A lysine on one of the target's helices, met by a cluster of binder side chains, is the most distinctive residue of this site. The target is an excisionase family DNA binding domain-containing protein from Fusobacterium, and the binder is a nanobody. Every structure and outcome here comes from computational prediction, with nothing measured in an assay.

Target sequence: MLEKYPDILKVPEISQILRIGIQKVYKLLKSGEIKNKKIGNLYFISKEDLIKYIRGNKTKNSSSLSIKEKRDESKI

Starting nanobody: EVQLVESGGGLVQAGGSLRLFCAASGFDADIYDMAWLRQAPGKRREWVALIDFLDDTEYADSVKDRFTISRDNAKNTVSLQMNSLKPEDTAIYFCARLRKGRIDLWGQGTQVTVSS

A model of the two together, with the target as the first chain:
């Protein structure tokens, strides 16, 4: 998967891989939704961390939309 | 502070239309999958509509072809257009944010009442 990309990715490559605009990539990186390192103004993303984001961000299963009581007033 | 605030609910006659709005604060909604759910009195909360971060949509069978989920990224909002409303659509409607395939943020809800 992603064999034609280097092991360390930059913003334009993320934009191309996810098929989203550059501004949305910056939003994903700044929010921490995709694990990254920022050195100065530059973002560096491992291919492994991008793959983890893609796999963890799947919402195709309608049963996963069923709410489970997550916030419980009786618990810490 | 992150929050979701629903609005646009009210009383409407059967066959009518209503548009709900969900305003996101403290985060950019366009990087998340967003959903509408609803809860009728005495019933469990149920899934209504989903819009993913690529703007692909999914709907519960009971509302398919009558409801449309959309987003307005300039206003940081998600909307639910509800047409051909039925009394069975009466519920509190909740906007939700999904992370990693699970709901992690809810609004307080907006009441929709459809009279016959």
């Amino acid at each position: 998967m992603l064999e034609k990309y280097p092991d360390i990715l930059k913003v334009p490559e993320i934009s191309q891989i996810l098929r989203i605009g550059i501004q949305k990539v910056y939003k994903l990186l700044k929010s921490g939704e995709i694990k990254n390192k920022k050195i100065g103004n530059l973002y560096f993303i491992s291919k492994e961390d991008l793959i983890k984001y893609i796999r963890g961000n799947k919402t195709k299963n309608s049963s996963s939309l069923s709410i489970k009581e997550k916030r419980d007033e009786s618990k810490i | 502070e992150v929050q979701l605030v629903e609005s646009g609910g009210g009383l409407v006659q059967a066959g009518g239309s209503l548009r709900l709005f969900c305003a996101a604060s403290g985060f950019d909604a366009d990087i998340y999958d967003m959903a509408w759910l609803r809860q009728a009195p005495g019933k469990r909360r149920e899934w209504v509509a989903l819009i993913d971060f690529l703007d692909d949509t999914e709907y519960a069978d009971s509302v398919k072809d009558r409801f449309t989920i959309s987003r307005d990224n300039a206003k940081n909002t998600v909307s639910l257009q509800m047409n051909s409303l039925k009394p069975e659509d009466t519920a509190i409607y909740f906007c939700a944010r999904l992370r990693k395939g699970r709901i992690d943020l809810w609004g307080q809800g907006t009441q929709v009442t459809v009279s016959s």

Numbering runs sequentially along each chain, without an antibody scheme. That lysine, target Lys27, meets Asp28, Asp30 and Ile31 of the binder's CDR1, while binder Tyr32 and Arg99 engage target Glu33. Each trial makes one mutation in the best design so far and is judged against it.

Trial 1 is Asp28Asn, and the prediction calls it worse. In CDR1, Asp28 rests against target Lys27, whereas the variant cannot be placed reliably. Asparagine keeps the shape but drops the charge, so attraction to the lysine may matter. Asp28 stays.

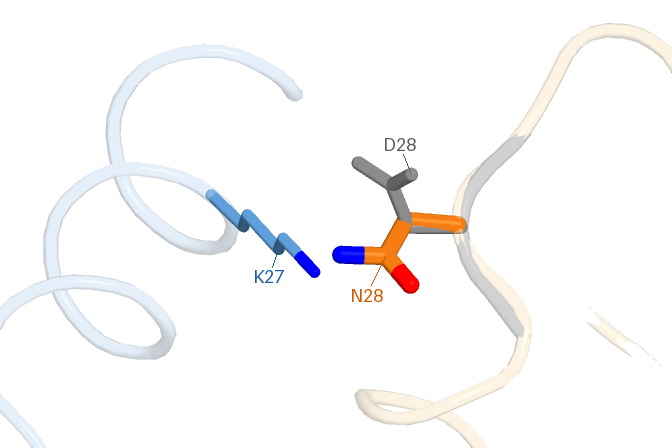
Asp28Asn overlaid on the earlier pose near target Lys27, with the old side chain gray, the new one orange and the target blue. Throughout, dashed lines are the polar contacts of just the one model drawn; the discussion ignores those that don't recur across predictions.

Trial 2, Asp33Asn, sends predicted binding upward. This CDR1 position trades a hydrogen bond to target Thr59 for one to the backbone of target Asn57, and the pose shifts. Binder Asp52 gains a salt bridge with target Lys58, and binder Phe53 meets target Tyr53, although some packing on target Lys24 and Glu33 is lost. The benefit may come from this resettling of CDR2. Asn33 is carried forward.

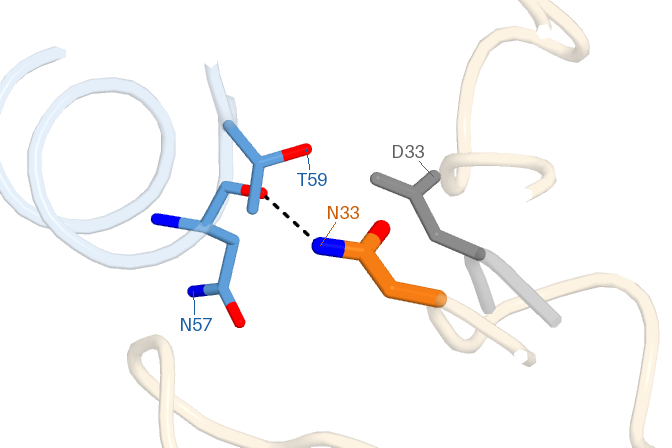
Asp33Asn with target Asn57 and Thr59.

In trial 3, the Asn33Gly variant's computed affinity increases. Glycine gives up the hydrogen bond to target Asn57 and makes no lasting contact, so the contacts do not explain the gain. Perhaps room or backbone freedom is worth more here than a polar side chain. Gly33 joins the best design so far.

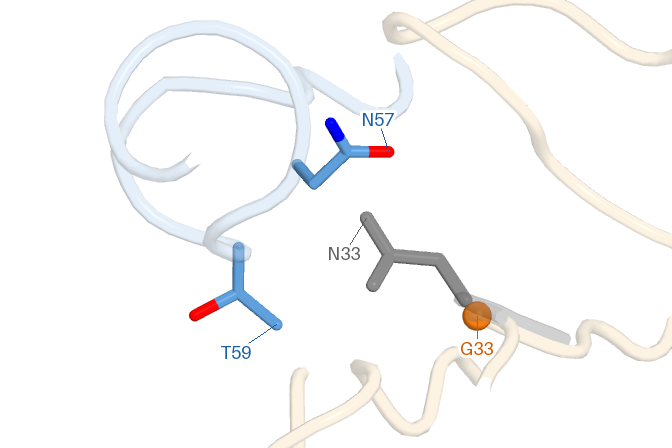
Asn33Gly with target Asn57 and Thr59.

Trial 4 makes the mutation Ile103Tyr, and the modelled outcome is a decline. The CDR3 isoleucine has no consistent partner at this stage, and tyrosine only grazes target Glu69. The pose moves and binder Leu54 loses its packing on target Leu18, suggesting that the ring disturbs the fit for little return. Ile103 is kept.

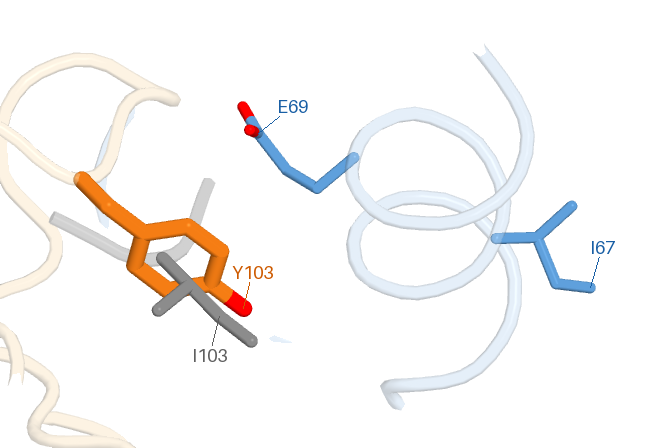
Ile103Tyr with target Ile67 and Glu69.

Swap in Lys100Trp for trial 5, and the nanobody is predicted to bind more strongly. This CDR3 position keeps its backbone hydrogen bond to target Asn57, and the indole now lies against target Lys52, Tyr53 and Gly56. A broad, flat ring probably covers this helical surface in a way the flexible lysine cannot. Trp100 is carried forward.

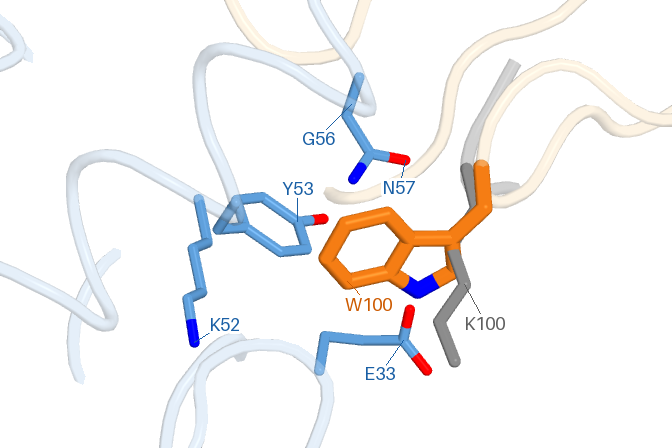
Lys100Trp with target Lys52, Tyr53, Gly56 and Asn57.

For the Asp30Trp variant of trial 6, expected affinity declines sharply. Asp30 in CDR1 forms a salt bridge with target Lys27 and bonds through its backbone to target Lys24. Tryptophan yields no dependable pose, plausibly because it removes a complementary charge and adds bulk beside the lysines. Asp30 stays.

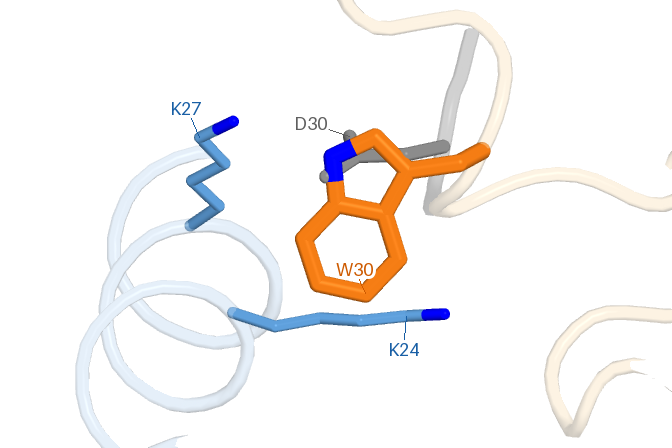
Asp30Trp overlaid on the earlier pose, with target Lys24 and Lys27.

Trial 7 is Trp100Gln, and the computed verdict is worse. The backbone bond to target Asn57 survives, but the packing on target Lys52, Tyr53 and Gly56 disappears. New polar contacts from CDR1 do not compensate, and binder Arg102 comes near the like charge of target Lys70. The result supports the value of the ring, and Trp100 remains.

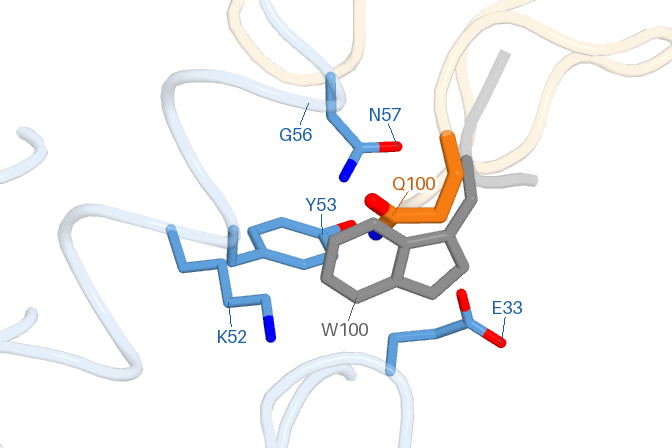
Trp100Gln with target Lys52, Tyr53, Gly56 and Asn57.

Trial 8, Glu58Asp, moves predicted binding in no clear direction. The CDR2 glutamate only brushes target Thr59 and Lys60, and the shorter aspartate holds no regular contact. So marginal a position seems to have little to lose. Glu58 is kept.

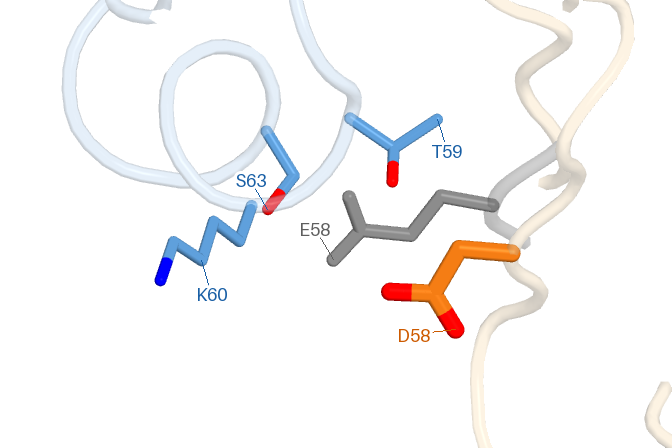
Glu58Asp with target Thr59, Lys60 and Ser63.

In trial 9, the Gly101Asp variant's modelled affinity decreases greatly. Gly101 in CDR3 lightly touches target Gly56, and with aspartate the placement of the binder becomes uncertain. A side chain may crowd this spot or restrict the loop next to binder Trp100. Glycine stays.

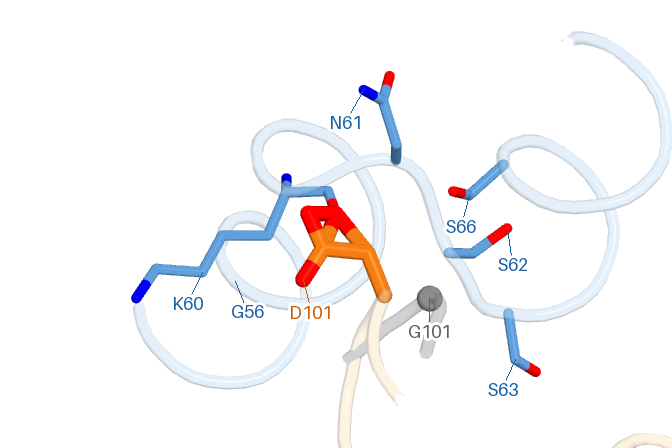
Gly101Asp with target Gly56, Lys60 and Asn61.

Trial 10 introduces Ile31Tyr, and the predicted outcome is a steep decline. Ile31 in CDR1 nestles against target Lys27 and Leu28, while the variant finds no convincing pose. A compact hydrophobic group likely suits that helix face better than a long ring with a polar tip. Ile31 is retained.

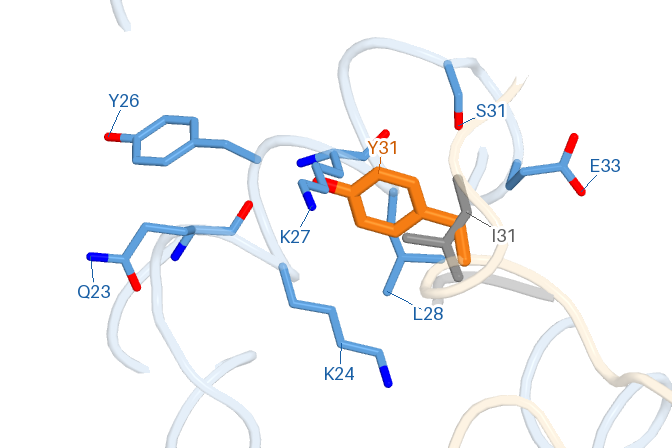
Ile31Tyr overlaid on the earlier pose, with target Lys24, Lys27, Leu28 and Ser31.

Put in Trp100Arg for trial 11, and the nanobody ends up a weaker binder in the prediction. Arginine keeps the backbone bond to target Asn57 and, in a shifted pose, hydrogen bonds to the backbone of target Glu33. Binder Tyr32 also gains a bond to that glutamate. As with glutamine, added polar contacts apparently cannot replace the indole's packing, so Trp100 stays.

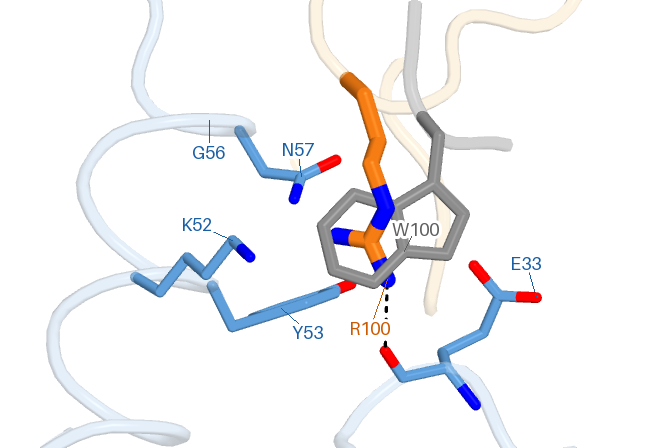
Trp100Arg with target Glu33, Lys52, Tyr53, Gly56 and Asn57.

For the Phe53Trp variant of trial 12, computed affinity falls steeply. Phe53 in CDR2 sits among target Leu28, Tyr53, Ile54, Asn57 and Lys58. Tryptophan keeps most of these, reaches target Leu18 and bonds to the Asn57 backbone, but leaves Lys58. The pose shifts, and although CDR1 gains hydrogen bonds, binder Asp52 loses its salt bridge to target Lys58 and its bond to the Thr59 backbone. The larger ring seems to fit at its neighbour's expense. Phe53 is kept.

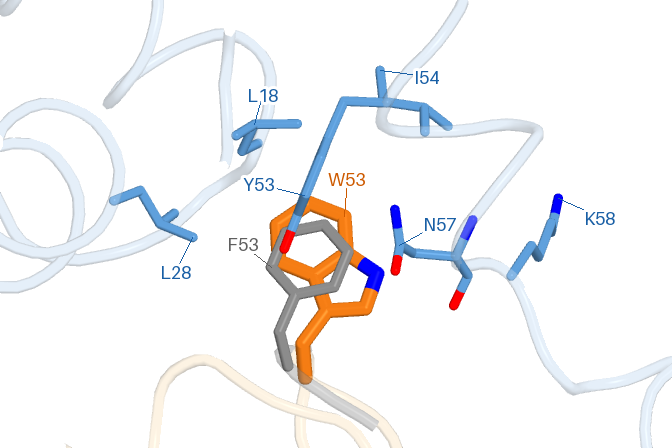
Phe53Trp with target Leu18, Leu28, Tyr53, Ile54, Asn57 and Lys58.

Trial 13 is Gly101Tyr, and the prediction calls it far worse. Where glycine skims target Gly56, tyrosine adds a backbone-to-backbone hydrogen bond and presses on both Gly56 and Lys60, with a change in pose. These extra contacts do not explain the loss. Since aspartate also fares badly, the loop probably needs glycine's small size or flexibility, and Gly101 remains.

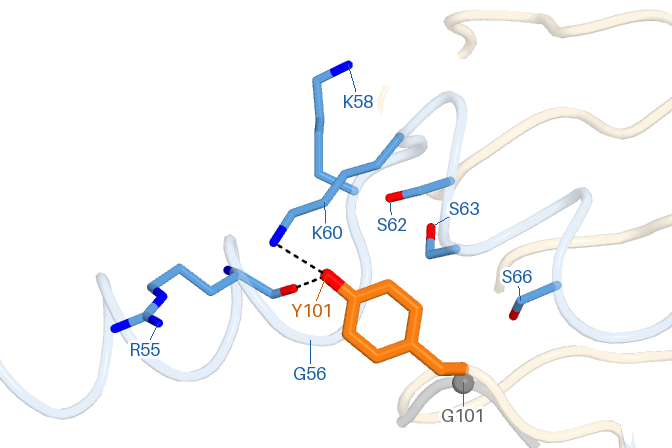
Gly101Tyr with target Arg55, Gly56, Lys58 and Lys60.

Trial 14, Leu50Asn, sends modelled binding downward. Leu50 in CDR2 leans on target Thr59, which asparagine scarcely reaches. The lost nonpolar contact appears to outweigh a new hydrogen bond from binder Tyr32 to target Glu33. Leu50 stays.

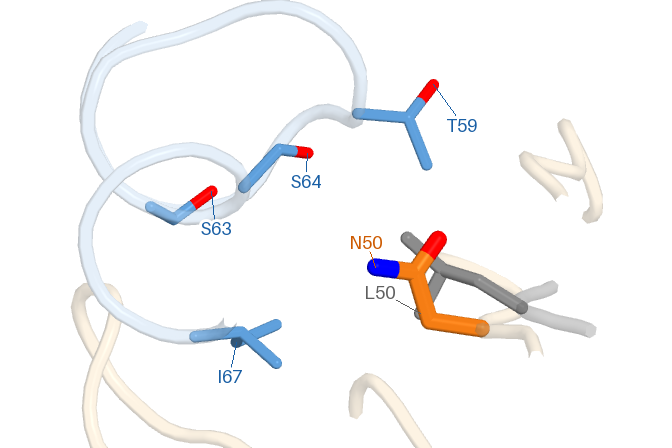
Leu50Asn with target Thr59, Ser63, Ser64 and Ile67.

In trial 15, the Leu54Met variant's expected affinity decreases. Both CDR2 side chains contact target Leu18 and Lys58, but with methionine, binder Phe53 exchanges target Leu28 for Leu18. The branched leucine may help seat the neighbouring ring, and it is kept.

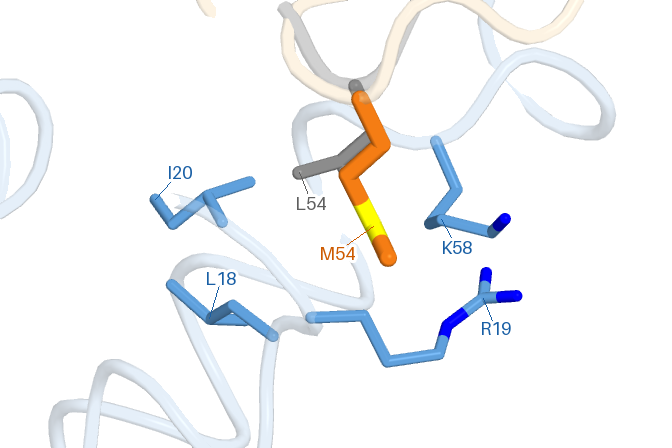
Leu54Met with target Leu18, Arg19, Ile20 and Lys58.

Trial 16 makes the mutation Asp52Ala, and the predicted outcome is a large decline. Asp52 in CDR2 lies against target Lys58 and Thr59, forming a salt bridge with the first and hydrogen bonds with the side chain and backbone of the second. Alanine gives no trustworthy pose, which suggests that the carboxylate is an anchor. Asp52 stays.

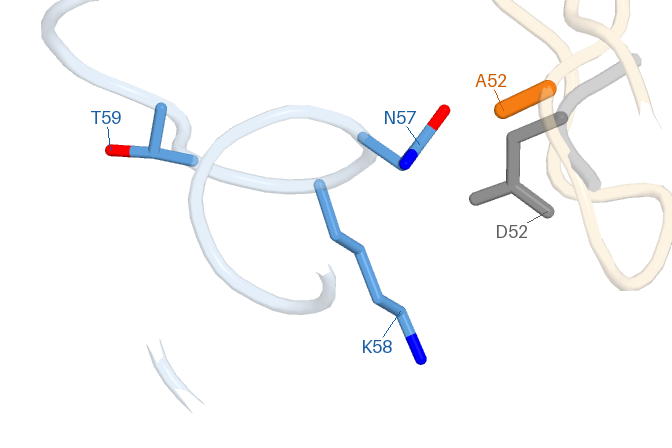
Asp52Ala with target Asn57, Lys58 and Thr59.

The best design overall carries Asp33Gly, reached by way of asparagine, and Lys100Trp. It is predicted to bind far better than the start, with moderate confidence in its interface.

Final nanobody: EVQLVESGGGLVQAGGSLRLFCAASGFDADIYGMAWLRQAPGKRREWVALIDFLDDTEYADSVKDRFTISRDNAKNTVSLQMNSLKPEDTAIYFCARLRWGRIDLWGQGTQVTVSS

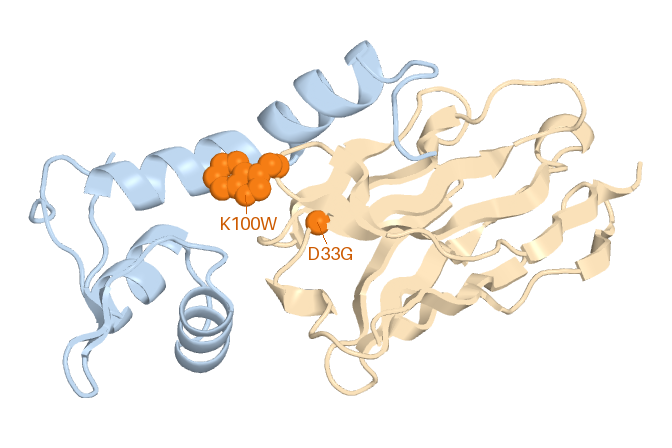
The final complex, with the target pale blue, the binder pale orange and the Asp33Gly and Lys100Trp sites as orange spheres.

Against this target, the predictions favor a closely fitted CDR2: aspartate at binder position 52 for target Lys58 and Thr59, phenylalanine at 53 for the patch around target Leu28 and Tyr53, and leucines at 50 and 54. In CDR1 they favor acidic residues at 28 and 30 facing target Lys27, a compact hydrophobic residue at 31 and glycine at 33. In CDR3 they favor tryptophan at 100 over target Lys52, Tyr53 and Gly56, followed by glycine at 101. They argue against removing those acidic anchors, enlarging binder positions 31, 53, 101 or 103, and trading the packing at 50 or 100 for polar side chains.